# Shaping a nanobody against a HicB family protein

The surface this nanobody covers is made of exposed strands, the loops that join them and neighboring helices. It belongs to a HicB family protein from an unclassified Bosea. All structures and binding outcomes here are computed predictions, and none comes from an experiment.

Target sequence: MQFVAVIEKEPRSLYGGWFPDVPGAISVGTTLDECVASARSSLLAWAVDALAQGERLPSARALQEIQADRDVKAARKRGAVFVAVPLKLWG

Starting nanobody: QVQLQESGGGLVQAGGSLRLSCAASGTDFSLLYMGWYRQAPGKEREFVAAIMWSGRTFYADSVKGRFTISRDNAKNTVYLQMNSLKPEDTAVYYCAVIRGNIITGRGTDYWGQGTQVTVSS

The predicted pose of the binder on its target:
Amino acid sequence: MQFVAVIEKEPRSLYGGWFPDVPGAISVGTTLDECVASARSSLLAWAVDALAQGERLPSARALQEIQADRDVKAARKRGAVFVAVPLKLWG
Amino acid sequence: QVQLQESGGGLVQAGGSLRLSCAASGTDFSLLYMGWYRQAPGKEREFVAAIMWSGRTFYADSVKGRFTISRDNAKNTVYLQMNSLKPEDTAVYYCAVIRGNIITGRGTDYWGQGTQVTVSS
């Protein structure tokens, strides 16, 4: 299962990420690679917390579906990078 | 280091309004995700609202429709307009620079000192 992260570069040299399908999870890094690693960790922590509370995980939309979202279109115009982030709970 | 200066708290009657401000200053910080949390006596700190650098906003269900978060990126300042205040909104309100999870506050590195909001019936 993979969730798409939207990663943007903050003008002061930091990268910040968010997930269209995971509203609480965010990431920060001084490089793109660090921001992606942060995104992977935030996604896992969110999923562990959600399952521990008896919640079902939301569906992960494909990049093509996500690009219809207003906020995703705006990020794309600003030059955002899109990364498929795997969620591996076991296995 | 980041310093967060909150202002705008006070005493207000139920149904009233307040506007909180949080100015961020310092070096070596990310302003991508800023927000507000609150803590009432004897309760855990809870999420209120957050805003991204890009303008995207997030709200706790208990404040949706009543509170509006906004930011001025040029001033590194975040605002919380609180309308239709209820006694249940009474708490110390903390500004934060958020790095991990907006809803839980996990990974938050910088917190303000807090500003008291008291809503009387």

Numbering runs sequentially along each chain, without an antibody scheme. At the start, the binder's CDR1 loop lies across target Leu14, Gly17 and Val28, CDR2 meets target Trp18 and Asp71, and CDR3 follows the backbone of target Gly24 and Ile26. Each candidate applies its changes to the running best binder.

## Phe58Tyr + Ile102Leu + Arg106Tyr

Predicted binding of the Phe58Tyr + Ile102Leu + Arg106Tyr candidate is impaired. Beforehand, binder Phe58 rests on target Pro23, binder Ile102 lies against target Ile26, and binder Arg106 forms a salt bridge with target Asp49. The candidate cannot be placed reliably, so its contacts offer no explanation. The starting design stays.

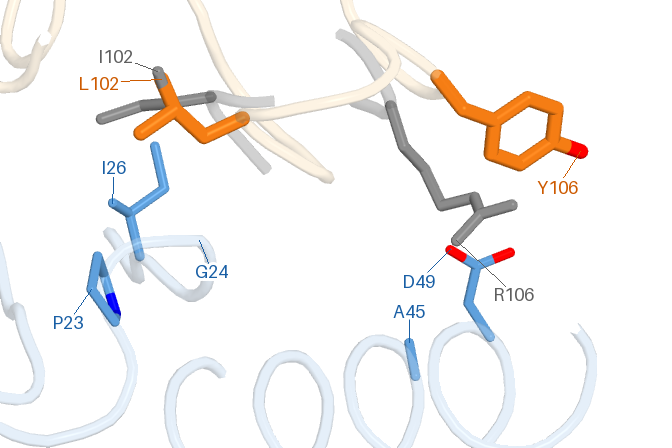
Ile102Leu + Arg106Tyr near target Gly24, Ile26 and Asp49, with old side chains gray, new ones orange and target residues blue. These views use one predicted model apiece and draw its polar contacts as dashes; the discussion ignores those that don't recur across predictions.

## Leu32Pro

On this prediction, Leu32Pro makes binding stronger. In CDR1, leucine leans on target Glu10, whereas proline sits against target Leu14, Gly16 and Val28. Nearby, binder Phe29 reaches target Arg12, and binder Ser30 gains a backbone hydrogen bond to that arginine. The compact ring probably suits this nonpolar patch and steadies the loop. Pro32 is carried forward.

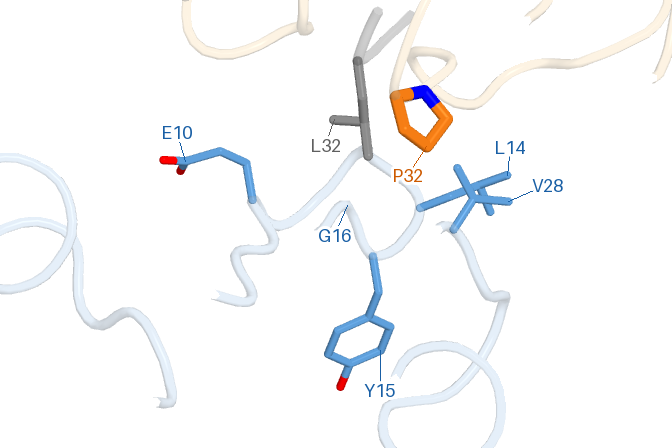
Leu32Pro beside target Glu10, Leu14, Gly16 and Val28.

## Met52Phe + Arg99Ser

Computed affinity decreases following Met52Phe + Arg99Ser. In CDR2, Met52 covers target Glu8, Gly16 and Trp18, but here phenylalanine finds no lasting contact, and binder Trp53 loses target Ser13 and Leu14. In CDR3, serine only grazes target Val28, where arginine rested. Either change could be responsible, and neither is kept.

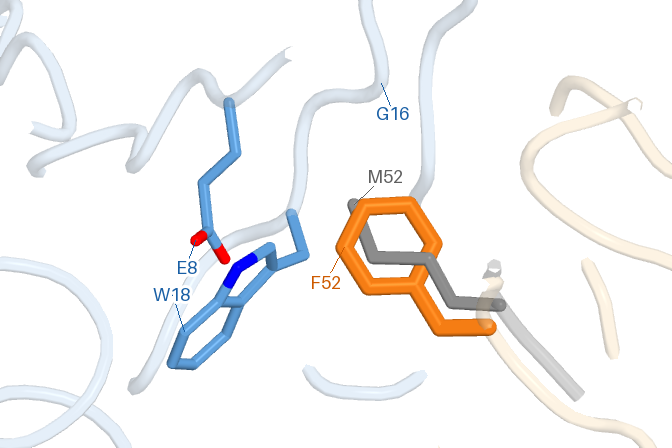
Met52Phe beside target Glu8, Gly16 and Trp18.

## Ile102Asp + Arg106Asn

Carrying Ile102Asp + Arg106Asn, the binder is predicted to bind far worse than the running best. Binder position 102 gives up its nonpolar contact with target Ile26 and its backbone bond to target Gly24, and brings a negative charge close to target Asp49. Binder Asn106 loses the salt bridge to that aspartate. Repulsion and lost packing probably compound each other, and the pair is dropped.

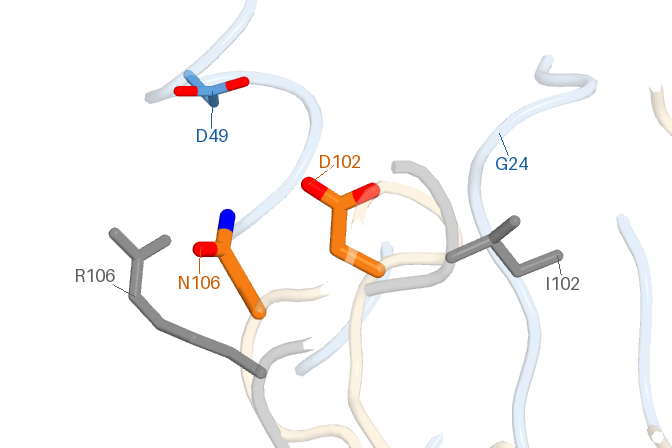
Ile102Asp + Arg106Asn near target Gly24 and Asp49, with the old binder laid onto the new pose.

## Phe29Leu + Ser30Gln + Tyr33Asn + Phe58Tyr

Applied to the running best, Phe29Leu + Ser30Gln + Tyr33Asn + Phe58Tyr strongly disfavors modelled binding. Binder Phe29 and Ser30 ordinarily hold target Arg12 through Leu14, while binder Tyr33 bonds to the backbone of target Gly17 and covers target Ile26 and Val28. Altering so much of CDR1 may undo that grip, but no dependable arrangement emerges to show it. The running best stands.

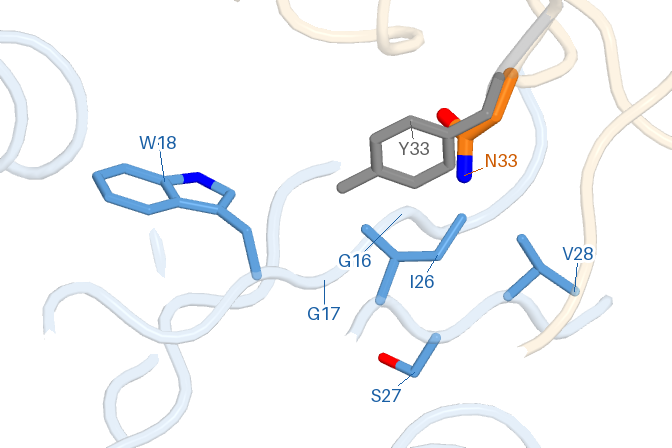
Tyr33Asn near target Gly17, Ile26 and Val28, with the candidate laid onto the earlier design's pose.

## Ser30Ile + Phe58Tyr

The predicted effect of Ser30Ile + Phe58Tyr is improved target engagement. Binder Ile30 keeps the backbone bonds to target Arg12 and Leu14 and adds packing against the arginine, though binder Phe29 loses its own contact there. Binder Tyr58 only brushes the target. Isoleucine's larger nonpolar surface may help, but the two changes cannot be separated. Both are carried forward.

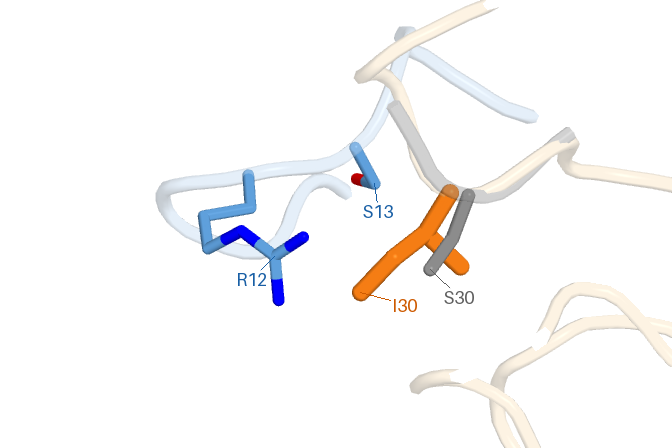
Ser30Ile beside target Arg12 and Ser13.

## Met52Phe + Arg99Thr + Asn101Tyr + Ile103Asn

In modelled binding, the Met52Phe + Arg99Thr + Asn101Tyr + Ile103Asn candidate is improved. Where binder Asn101 hardly reaches the surface, tyrosine lies against target Gly24 and the helix bearing Ala45, Trp46 and Asp49. It hydrogen-bonds to that aspartate and makes a backbone bond with target Ser42.

This time binder Phe52 retains methionine's contacts, suggesting that its fit depends on context. Binder Thr99 stays on target Val28, and binder Asn103 remains peripheral. The new helix contact plausibly outweighs the loss of binder Arg106's salt bridge and of binder Gly100's backbone bond to target Ile26. All four changes are kept.

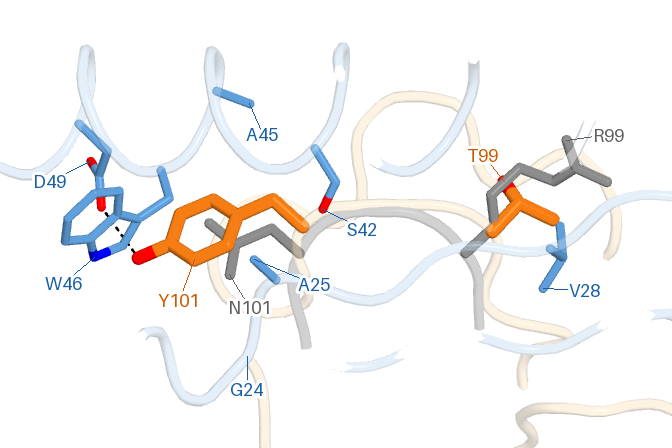
Asn101Tyr + Arg99Thr among target Val28, Ser42, Ala45, Trp46 and Asp49.

## Ile30Asp + Thr99Ser + Tyr101His

By this prediction, Ile30Asp + Thr99Ser + Tyr101His would make binding much weaker. Binder Asp30 gains a salt bridge to target Arg12 but loses the backbone bond to target Leu14. In CDR3, Ser99 leaves target Val28, and His101 retains only target Ala45. The new charge pair apparently cannot repay these losses, and the candidate is set aside.

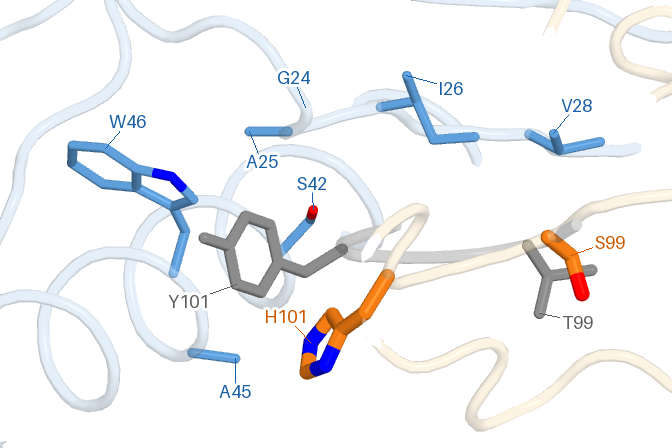
Tyr101His + Thr99Ser near target Val28, Ser42, Ala45 and Trp46.

## Trp53His + Tyr58Leu + Gly100Phe

Relative to the running best, expected affinity falls after Trp53His + Tyr58Leu + Gly100Phe. In CDR2, the smaller His53 bonds to target Ser13 but no longer covers target Lys9, and Leu58 trades target Gly24 and Ile26 for Pro23. Binder Phe100 reaches the target helix around Ser42, while binder Thr99 loses target Val28. Added bulk in CDR3 may displace useful contacts as CDR2 covers less. None is kept.

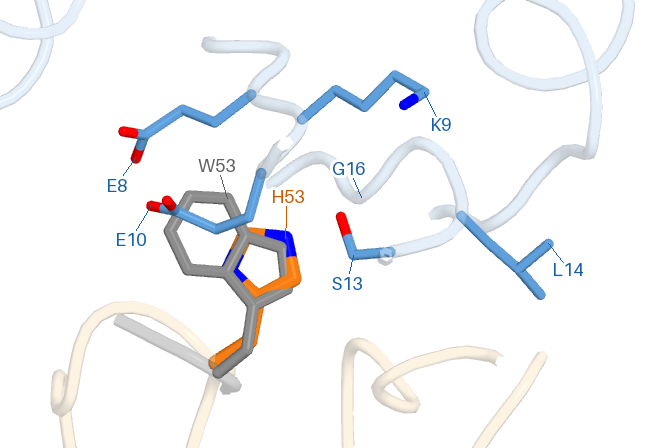
Trp53His beside target Glu8, Lys9, Glu10 and Ser13.

## Tyr101Asn

With Tyr101Asn, the binder is expected to bind worse than the running best. Asparagine still touches target Trp46 and bonds to target Asp49, but loses target Gly24, Ser42 and Ala45. Binder Tyr58 also slips off target Gly24 and Ile26, although binder Arg106 regains its salt bridge. This single change isolates tyrosine's contribution, which probably comes from its broad ring. Tyr101 stays.

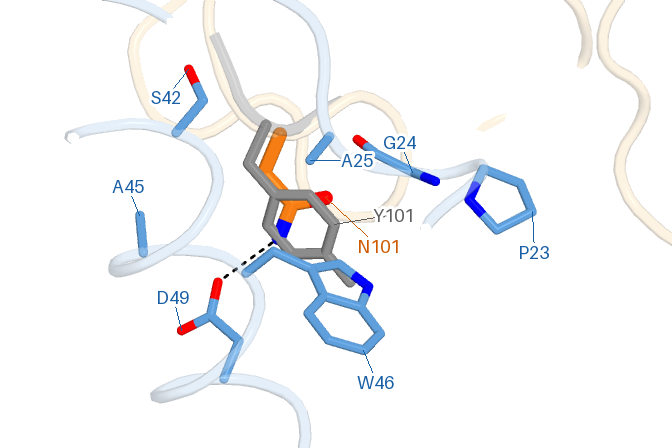
Tyr101Asn among target Gly24, Ala45, Trp46 and Asp49.

## Phe29Asn + Ile98Leu + Asn103Pro

On the running best, Phe29Asn + Ile98Leu + Asn103Pro is roughly neutral for predicted binding. Binder Asn29 still meets target Leu14, so a ring seems unnecessary there. In CDR3, Leu98 loosens from target Ile26 while Pro103 gains target Gly24. Gains and losses may cancel, and the running best is retained.

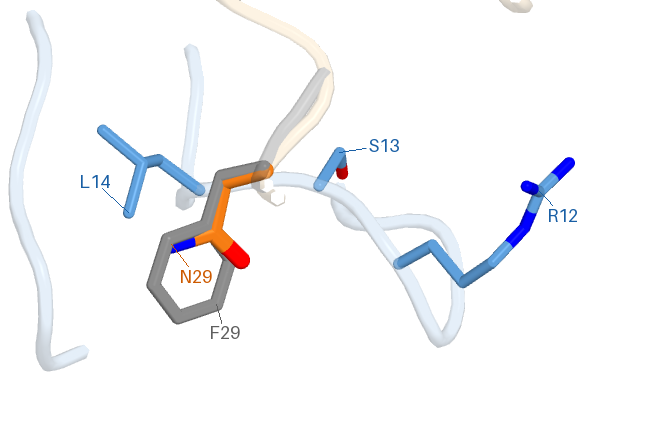
Phe29Asn beside target Arg12, Ser13 and Leu14.

## Tyr101Asn + Arg106Lys

Computed target engagement is reduced by Tyr101Asn + Arg106Lys. Binder Asn101 only skims the patch that tyrosine fills, and binder Tyr58 again loses target Gly24 and Ile26. Binder Lys106 keeps the positive charge but scarcely reaches target Asp49, so it seems to offer little compensation. Both changes are dropped.

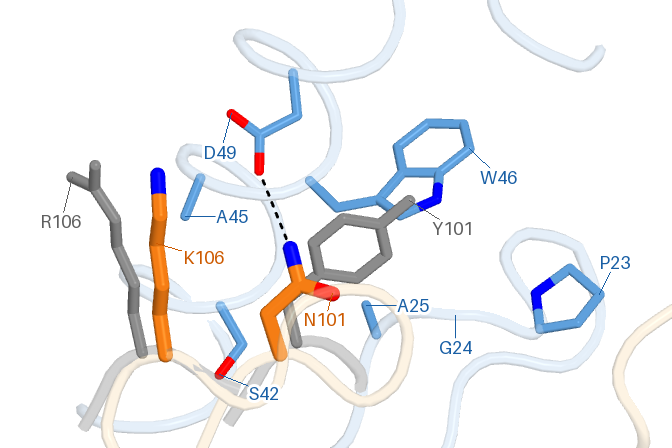
Tyr101Asn + Arg106Lys near target Gly24, Trp46 and Asp49.

## Phe52Thr

Predicted binding of the Phe52Thr candidate is severely impaired. Binder Phe52 spans target Glu8, Gly16 and Trp18, whereas threonine holds none of them. The disturbance spreads to binder Ile30, which loses its packing on target Arg12 and Ser13. Glycine leaves room above a strand, and threonine is probably too short to fill it. Phe52 stays.

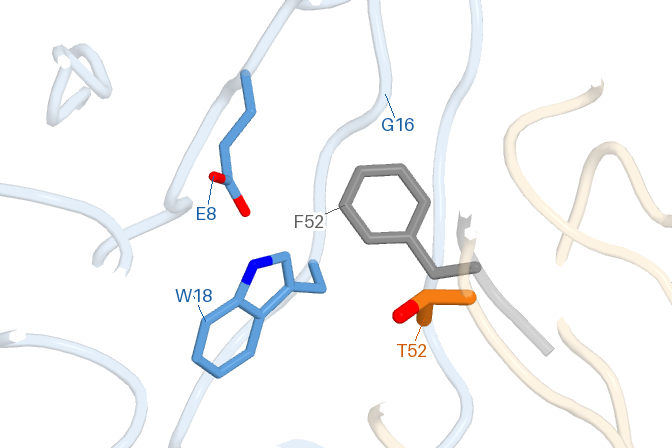
Phe52Thr beside target Glu8, Gly16 and Trp18.

## Asp28Trp + Tyr33Ala

As modelled, Asp28Trp + Tyr33Ala makes binding weaker. Binder position 28 only grazes target Arg12 with either side chain. Binder Ala33 loses tyrosine's hydrogen bond to the backbone of target Gly17 and most of its contact with target Ile26. That truncation is the likelier cause, though it is not tested alone. Neither change is kept.

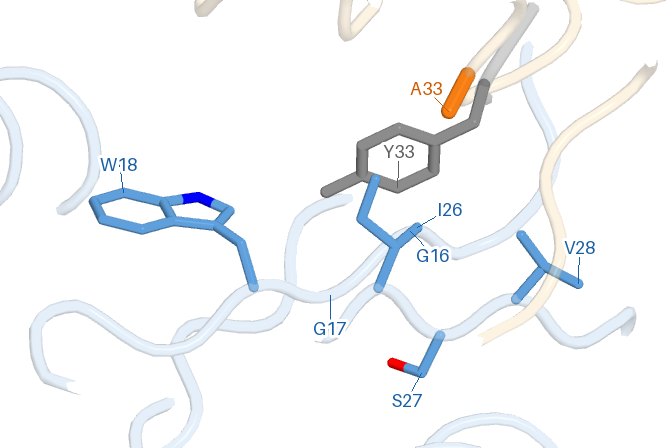
Tyr33Ala near target Gly17, Ile26 and Val28.

## Thr99Ser + Thr104Ser + Thr108Ala

Predicted affinity increases following Thr99Ser + Thr104Ser + Thr108Ala. Binder Ser99 keeps target Val28 and adds a backbone hydrogen bond with target Ser38, while binder positions 104 and 108 make no lasting contact before or after. Ser99 also appears in two earlier candidates that fare worse, both lacking Tyr101, so any benefit may depend on the surrounding loop. CDR1 loses some contact, leaving the gain only partly explained. All three changes are carried forward.

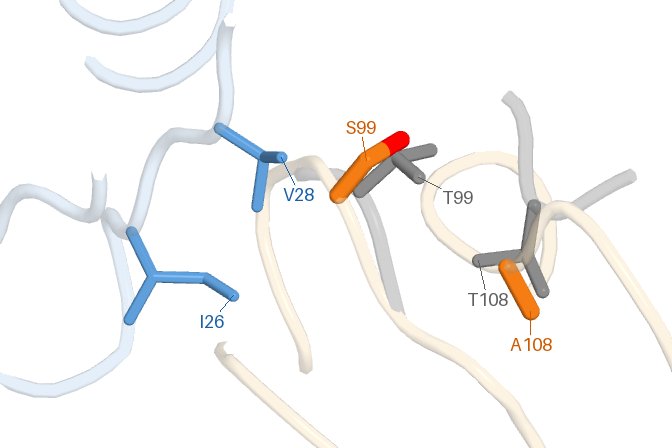
Thr99Ser + Thr108Ala, shown with target Ile26 and Val28.

## Ile30Asp + Tyr33Phe + Tyr101Asn

Bearing Ile30Asp + Tyr33Phe + Tyr101Asn, the binder is computed to bind worse than the running best. Binder Asp30 again pairs with target Arg12. Binder Phe33 still covers target Ile26 but has no hydroxyl to offer target Gly17, and binder Asn101 covers less of the helix. These losses probably outweigh the salt bridge, and the candidate is dropped.

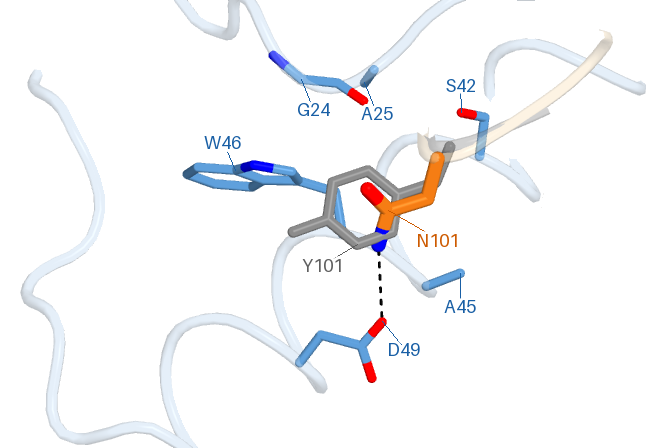
Tyr101Asn near target Ser42, Ala45, Trp46 and Asp49.

## Ile30Ser + Tyr58Phe + Tyr101Asn + Gly105Pro

Applied to the running best, Ile30Ser + Tyr58Phe + Tyr101Asn + Gly105Pro is predicted to disfavor binding strongly. Binder Ser30 loses packing against target Arg12, binder Phe58 keeps only target Pro23, and binder Asn101 loses target Gly24 and Asp49. Binder Pro105 stays off the target but may constrain CDR3. Thinning contact in all three loops could explain the large drop. None is kept.

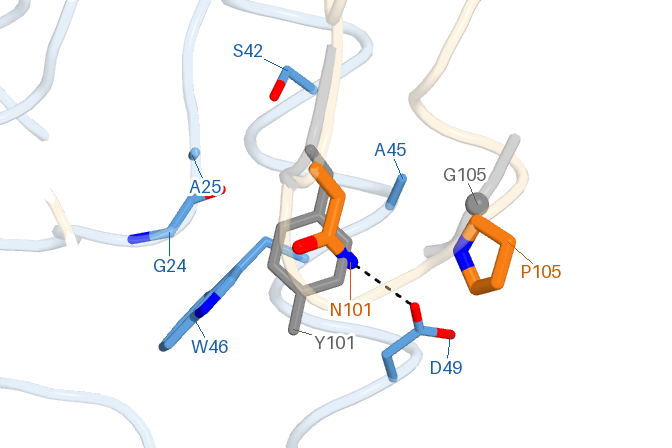
Tyr101Asn + Gly105Pro, shown with target Gly24, Ala45, Trp46 and Asp49.

## The resulting design

The overall best is the candidate produced by Thr99Ser + Thr104Ser + Thr108Ala. Relative to the start, it carries Ser30Ile + Leu32Pro + Met52Phe + Phe58Tyr + Arg99Ser + Asn101Tyr + Ile103Asn + Thr104Ser + Thr108Ala. Its predicted binding is far better, and its interface is modelled with confidence.

Final nanobody: QVQLQESGGGLVQAGGSLRLSCAASGTDFILPYMGWYRQAPGKEREFVAAIFWSGRTYYADSVKGRFTISRDNAKNTVYLQMNSLKPEDTAVYYCAVISGYINSGRGADYWGQGTQVTVSS

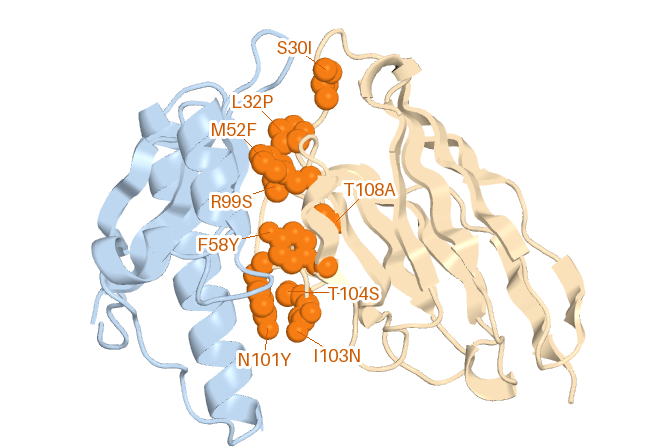
The whole final complex, with the target pale blue, the binder pale orange and side chains that differ from the start as orange spheres.

## What this target wants

The predictions favor a binder that engages through all three loops. Single changes give the clearest evidence: proline at binder position 32 against target Leu14 and Val28, a large nonpolar side chain at 52 over target Gly16 and Trp18, and tyrosine at 101 against target Ala45, Trp46 and Asp49.

Grouped changes give more tentative support to binder Ile30 on the target's Arg12 loop, binder Tyr33 with its bond to target Gly17, and binder Trp53 across target Glu8 through Glu10. They also favor binder Tyr58 and Ile102 around target Ile26, and a small polar residue at binder position 99 when Tyr101 is present.

The predictions disfavor shrinking binder positions 52 or 101, and probably 33, as well as placing negative charge near target Asp49. Salt bridges to target Arg12 or Asp49 do not rescue candidates that give up aromatic contact, so on this surface the predictions put close packing first.